Side-chain replacements in a minibinder for an Lrp/AsnC family regulator

The target is an Lrp/AsnC family transcriptional regulator from Euryarchaeota, possibly a single domain of it: MIAFILCVVQPGTEEDVIEKISNMKNVIEVHELYGEYDMIVKVNVKELGELDILTSSIRRVPGVQMSSTMIKK

The starting design is a 77-residue minibinder: DLPSSGSIKVKVEMDNPEKGETYESILNEMVEDFGPYTLEEAQEIFEQFLDLQGYADNYELELIDDNTFRITIREDQ

A model of the two together, with the target as the first chain:
Amino acid sequence: MIAFILCVVQPGTEEDVIEKISNMKNVIEVHELYGEYDMIVKVNVKELGELDILTSSIRRVPGVQMSSTMIKK
Amino acid sequence: DLPSSGSIKVKVEMDNPEKGETYESILNEMVEDFGPYTLEEAQEIFEQFLDLQGYADNYELELIDDNTFRITIREDQ
Repeated sequence: MIAFILCVVQPGTEEDVIEKISNMKNVIEVHELYGEYDMIVKVNVKELGELDILTSSIRRVPGVQMSSTMIKK
Repeated sequence: DLPSSGSIKVKVEMDNPEKGETYESILNEMVEDFGPYTLEEAQEIFEQFLDLQGYADNYELELIDDNTFRITIREDQ
């Protein structure tokens, strides 16, 4: 199951946040953005339960201020 | 059978070409990974993303051939 997690990240923490998120299990890609969200994280998980765990782990990374998840309905 | 034969594609145009290329790459990846989509479903994904990024009401979305969208984003200046 593919999902995209958009993150708002505290200025100055971007490189550290990218490194930490990129090393997480089930994270495929991390890209910087330019709009209201600073990053987009592509993930591949087995089910919604794994997505919730991964989203929580991302939100615990120092510098991550909020997230919003896009999934196929 | 080609997985992307009827795949929807997007071109993004905006004043900053680096931003446009980044958004174009991301949106094309979304439709490929979330797909297959109808044209309507793909448009909904593009609109959701652009709205989240703060471009609500600041873009034009146009179908320019059978399966390619053009998105023109206006950054106020």

The site is a face of the target's β-sheet and its adjoining loops. Target F4, L6, I40 and M70 form a hydrophobic patch, bordered by E29 and K42, the loop from L33 to Y37, and the tail from I71 to K73. The binder meets it mainly with helices 1 and 2.

All structures are modeled, and all binding outcomes are predictions rather than measurements. Each candidate is made from the best design so far, called the parent, and compared with it.

The first candidate carries M30V and D33Q in helix 1, where M30 rests on target F4 and M70, and D33 forms a salt bridge with target K42. The predicted verdict is reduced binding, and the parent stays. The candidate cannot be placed reliably on the target. Valine has less reach and glutamine lacks the charge, so either could be responsible.

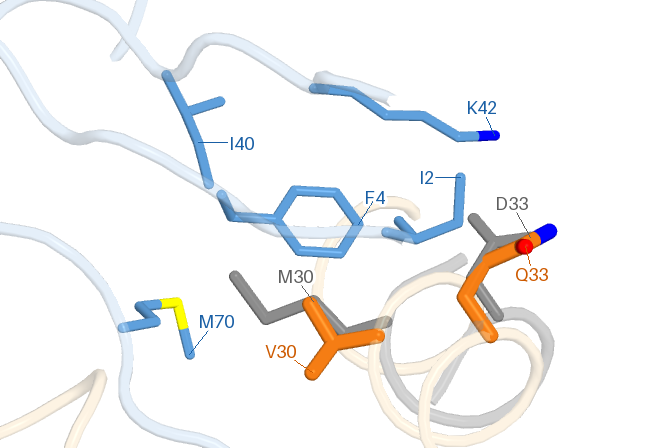
M30V and D33Q near target F4, K42 and M70, with old side chains gray, new ones orange and target residues blue. Here and below, any dashes link polar atoms that lie close in one sampled model; a bond that most other predictions lack is treated as absent in the text.

E18D and L52E alter a helix 1 residue that grazes target Y34 and a helix 2 residue lying against target Y37 and M70. When they are introduced, the modeled complex is weaker, and neither is kept. D18 has no stable contact, while E52 meets target L6 and Y37 and hydrogen-bonds to target S68. That bond may not repay the cost of putting a carboxylate among hydrophobic groups, though D18 could also contribute.

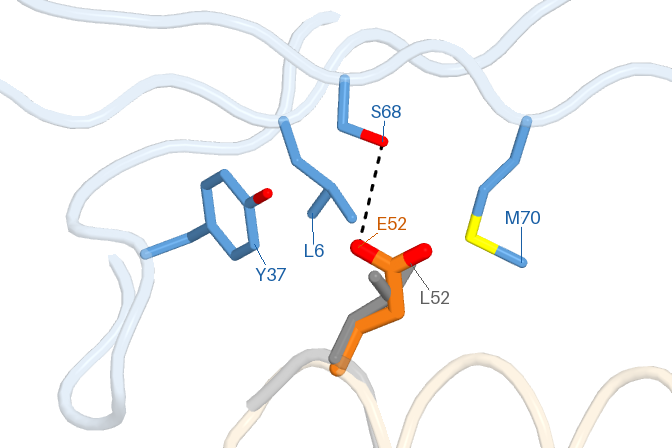
L52E with target L6, Y37, S68 and M70.

The next candidate combines D33W, P36R and Q53K. D33 pairs with target K42, loop residue P36 brushes target K72, and Q53 in helix 2 lies along the target loop, bonding to the backbone of its E36 and Y37. Applied to the parent, the set is predicted to disfavor binding and is dropped. The binder shifts: W33 meets target E29 and H31, K53 pairs with target E36, and R36 has no steady partner. Helix 1 loses contacts with target Y34 and G35, and the new interactions apparently do not compensate.

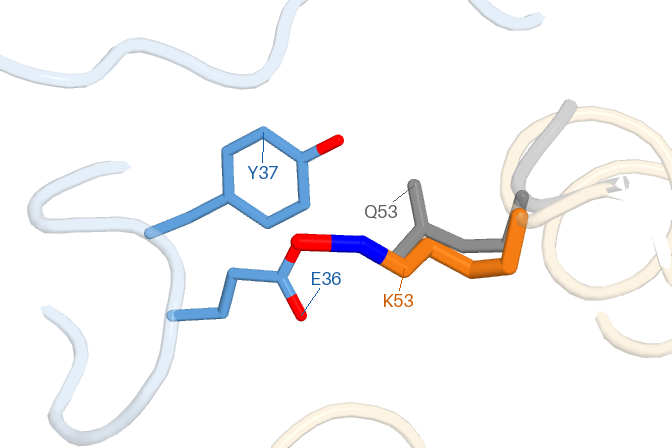
Q53K with target E36 and Y37, the old binder superposed on the new pose.

K19F, Q53N and G54Y all face the target loop. Besides the backbone bonds from Q53, K19 in helix 1 leans on target Y34, and loop residue G54 skims target E36. With these replacements, predicted binding goes down, and the parent stands. No dependable pose emerges, so the contacts cannot explain the loss.

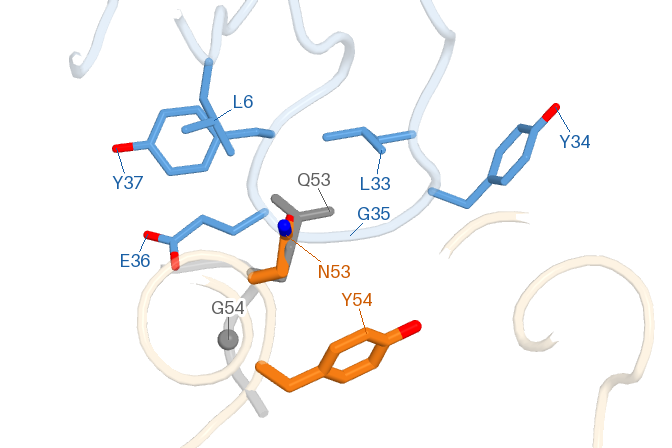
Q53N and G54Y beside target L6 and the loop from L33 to Y37.

F34W enlarges a helix 1 ring that sits among target I2, A3, F4, I71 and K72. The computed result is a gain, and this candidate becomes the parent. W34 keeps those contacts and a backbone hydrogen bond to target K72, reaches target M70, and bonds to the backbone of target I2. The indole probably fills the space better while supplying a donor that phenylalanine lacks. Elsewhere, binder E18 gains a hydrogen bond to target Y34.

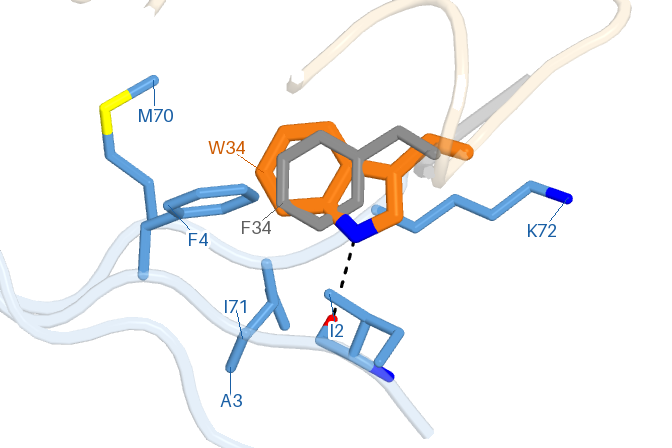
F34W among target I2, A3, F4, M70, I71 and K72.

E29H replaces a helix 1 glutamate that touches target F4 and pairs with target K42, but also lies near the like charge of target E29. With histidine present, the binder's hold is expected to loosen greatly, and the replacement is discarded. H29 only grazes target E29, and binder E18 and Q53 lose bonds to the target loop. The salt bridge seems to be worth more than relief from the repulsion.

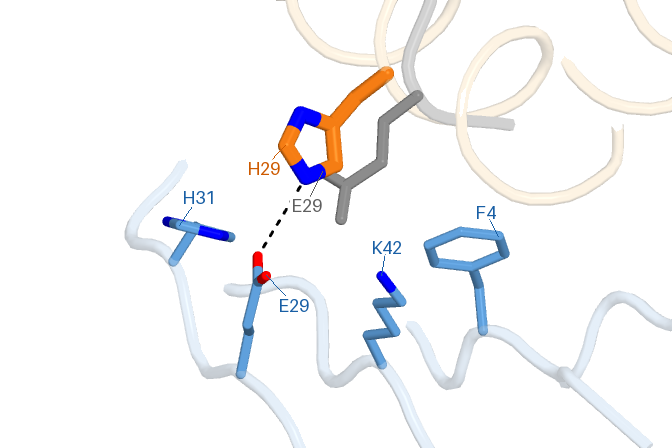
Binder E29H with target F4, E29, H31 and K42.

M30I and F49I alter the center of the interface, where M30 covers target F4 and M70, and F49 in helix 2 covers target L6 and M70. The verdict is reduced predicted binding, so the parent is retained. I30 keeps only target F4, and I49 only target M70. Short, branched side chains probably cannot span the patch, although the two effects are not separated.

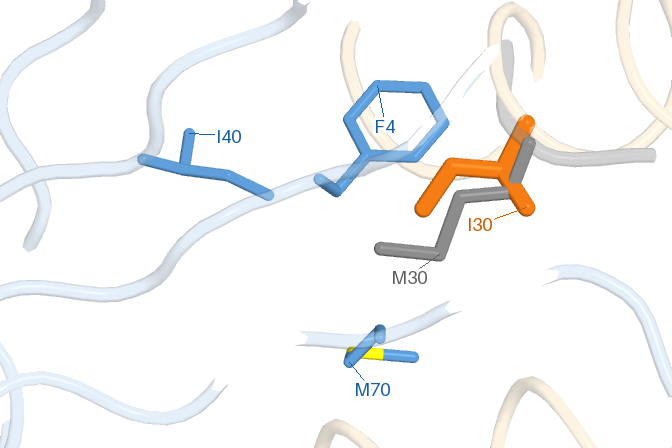
M30I with target F4, I40 and M70.

Q48E changes a helix 2 residue lying on target M70, and T68I a strand 3 residue with no lasting target contact. When both are introduced, the modeled complex is tighter, and both are carried forward. E48 still touches target M70, I68 stays out of contact, and binder I45 now meets target K73. Attraction to the lysines of the target's tail may help, as may isoleucine's preference for strands, but neither replacement is tested alone.

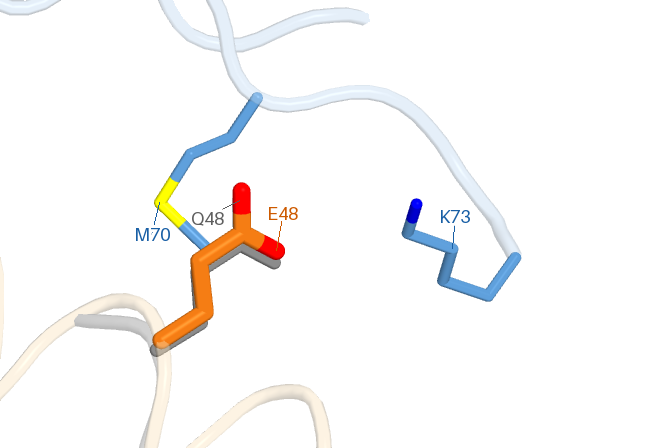
Q48E with target M70 and K73.

E18K reverses the charge of a residue that hydrogen-bonds to target Y34. Applied to this parent, it is predicted to disfavor binding strongly and is not kept. The pose is too uncertain to assign contacts. Losing the bond while placing a positive charge beside binder K19 is one possible cause.

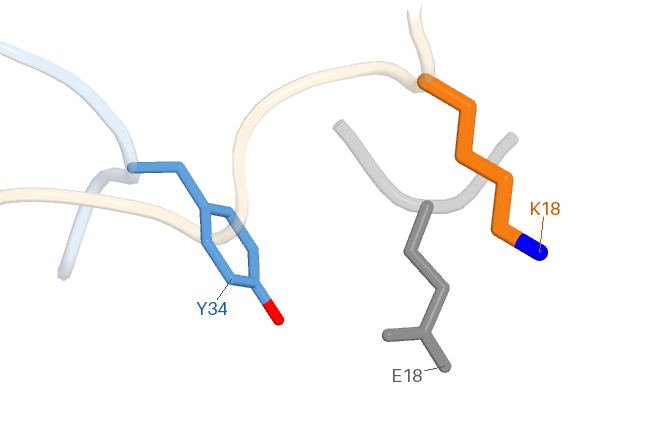
E18K near target Y34, the variant superposed on the earlier design's pose.

K19G removes a side chain that leans on target Y34. Predicted binding goes up, and G19 joins the parent. Glycine scarcely reaches that tyrosine, but binder Y23 and Q53 now contact target L33, and Y23 bonds to the backbone of target G35, while some other contacts lapse. Removing the lysine may let the binder settle better against the loop.

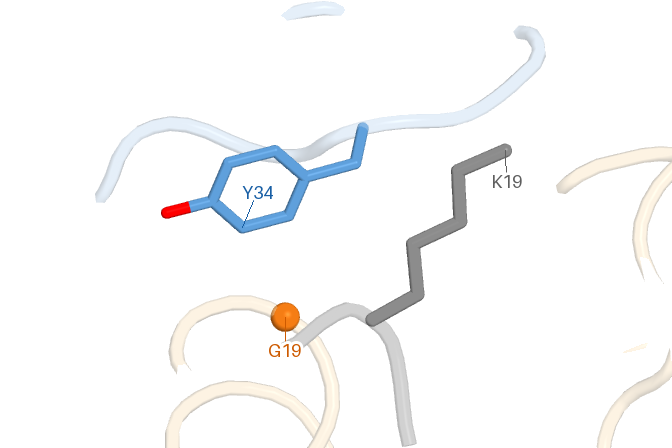
K19G beside target Y34.

K11I, at a strand 1 position without stable target contact, is now paired with E18K, where the glutamate still rests on and bonds to target Y34. The computed result is about neutral, and the parent stays. I11 makes no steady contact, and K18 only brushes the tyrosine. The E18 bond therefore seems dispensable here. The earlier penalty may have depended on the neighboring K19, though compensation by K11I cannot be excluded.

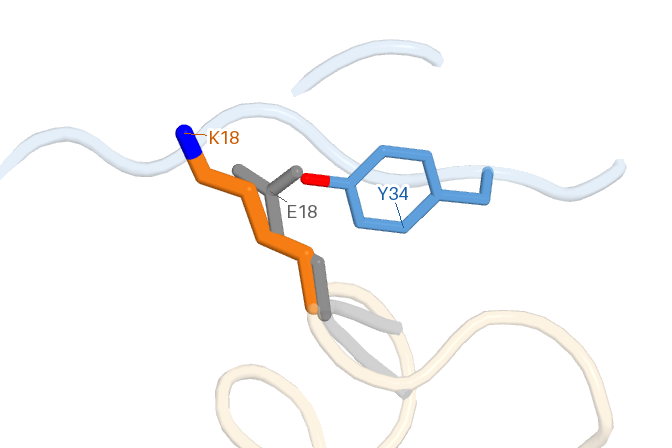
E18K beside target Y34.

G20A alters a helix 1 position with no regular target contact, and Y37L a binder loop residue that skims target K72 and K73. With both present, the binder's hold is expected to stay much the same, and neither is adopted. A20 remains out of contact and L37 grazes target K72, consistent with both positions being peripheral.

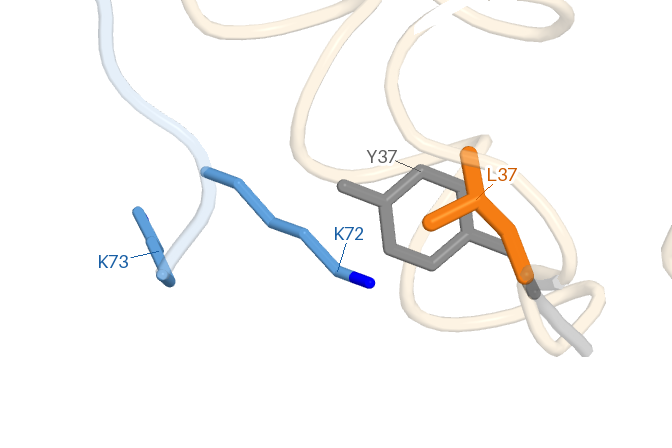
Binder Y37L with target K72 and K73.

Another candidate combines T22N, Y37L and L39Y. T22 in helix 1 rests on target Y34, binder Y37 skims the target's tail, and L39 in helix 2 has no steady contact. The predicted verdict is improved binding, and all three enter the parent. N22 keeps the packing and bonds to the backbone of target E32 and Y34. Binder M14 and N16 also reach target Y34 as E18 leaves it. Because L37 and Y39 make little or no contact, the asparagine amide is a plausible source of the gain, but no candidate isolates it.

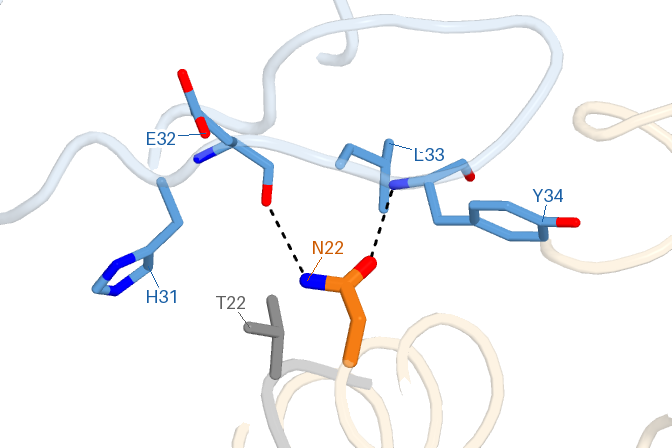
T22N with target H31, E32, L33 and Y34.

M14Y replaces the loop methionine that now lies against target Y34. When it is introduced, the modeled complex is far weaker, and M14 is retained. Y14 still touches that tyrosine, but binder E75 loses its hydrogen bond to it. The rigid ring may crowd its neighbors, although the contacts hardly explain so large a loss.

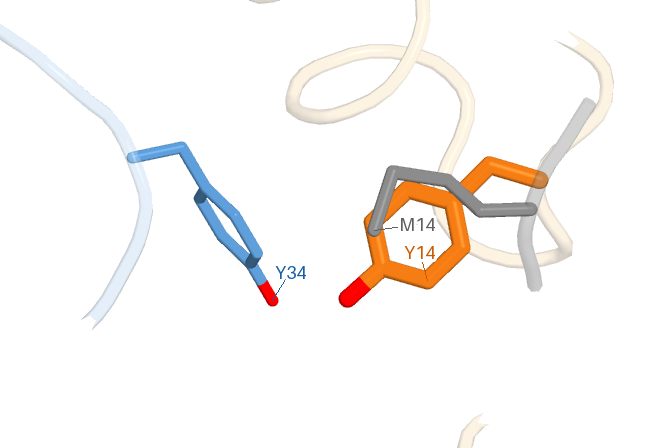
M14Y beside target Y34.

L52Q and Q53I change neighbors in helix 2. L52 covers target Y37, S68 and M70, while Q53 touches target L33 and Y37 and bonds to the loop backbone. Applied to the parent, the pair is predicted to disfavor binding strongly and is dropped. Q52 meets target L6 and bonds to target S68, I53 makes only glancing contacts, and binder F49 leaves target L6 and L33. As with L52E, a polar group may substitute poorly for leucine packing, but branching at 53 could also matter.

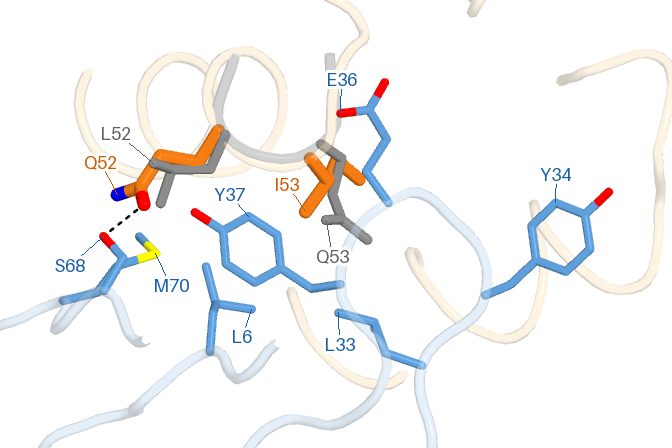
L52Q and Q53I with target L6, L33, Y37, S68 and M70.

N22Y, L37K and Q53Y replace the amides at 22 and 53, both bonded to target backbone, and the leucine grazing target K72. Predicted binding goes down sharply, and the parent stands. Y22 rests on target Y34 and Y53 on target L6, E36 and Y37, neither keeping its backbone bonds, while K37 has no stable partner. Binder M14 and N16 lose target Y34, suggesting that the rings are too bulky for a close fit around the loop.

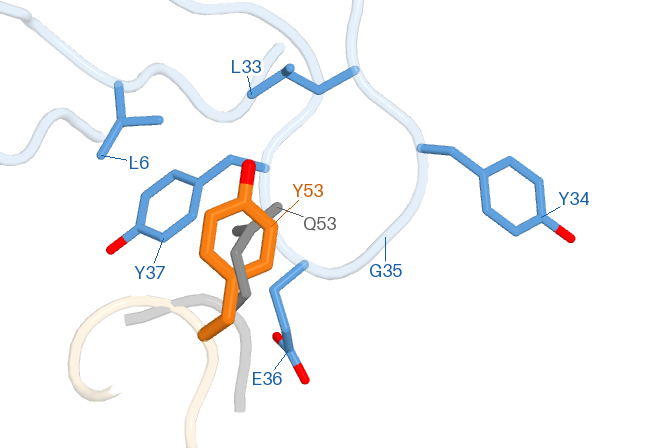
Q53Y beside target L6 and the loop from L33 to Y37.

N22I and P36W replace the asparagine bonded to target E32 and Y34 and the proline brushing target K72. The computed result is a large loss, and neither is kept. I22 lies on target L33 without the hydrogen bonds, and binder Y23, F49 and Q53 lose that leucine. W36 merely grazes target K72. The missing amide is a likely cause, though removing proline could also alter the binder's loop.

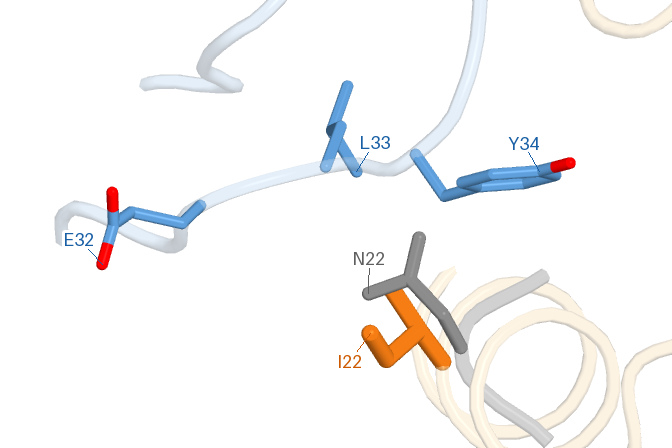
N22I with target E32, L33 and Y34.

Q53M alone replaces the glutamine that touches target L33 and Y37 and bonds to the backbone of target Y34 and Y37. With methionine present, the hold is expected to remain about the same, and the parent keeps Q53. M53 lies along target L33, G35, E36 and Y37 without hydrogen bonds. Packing by an uncharged, flexible chain of similar length can apparently stand in for those bonds.

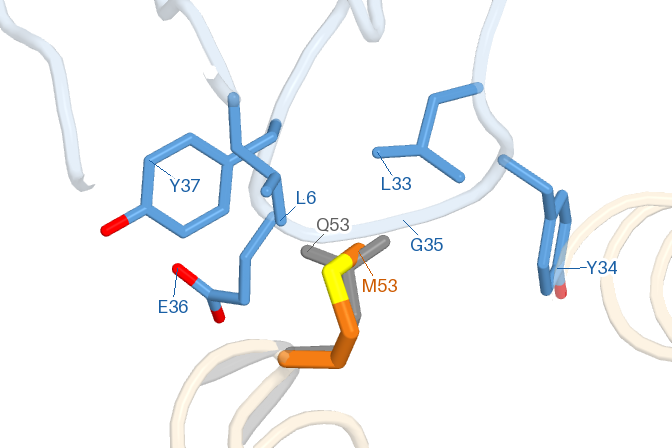
Q53M beside target L6 and the loop from L33 to Y37.

The best design carries K19G, T22N, F34W, Y37L, L39Y, Q48E and T68I. Its interface is modeled with confidence, and it is predicted to bind far better than the starting design: DLPSSGSIKVKVEMDNPEGGENYESILNEMVEDWGPLTYEEAQEIFEEFLDLQGYADNYELELIDDNIFRITIREDQ

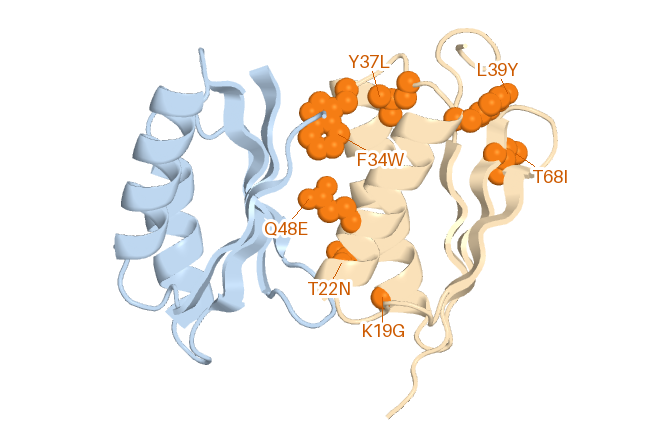
The final complex, with the target pale blue, the binder pale orange and side chains that differ from the start as orange spheres.

For this target, the predictions favor a hydrophobic center of binder M30, F49 and L52 over target F4, L6 and M70, with W34 adding both packing and a backbone hydrogen bond near the target's termini. They favor acidic residues facing target K42, most clearly binder E29 and probably D33. Around target Y34 and its loop, they favor methionine at binder position 14, glycine over lysine at 19, a small amide that reaches the backbone at 22, and glutamine or methionine at 53.

The predictions disfavor giving up the salt bridge at binder position 29, placing tyrosine at 14, and possibly having lysines at both 18 and 19. Combined replacements also argue, less directly, against short branched residues at 30 and 49, polar residues at 52, and aromatic or branched residues at 22 and 53.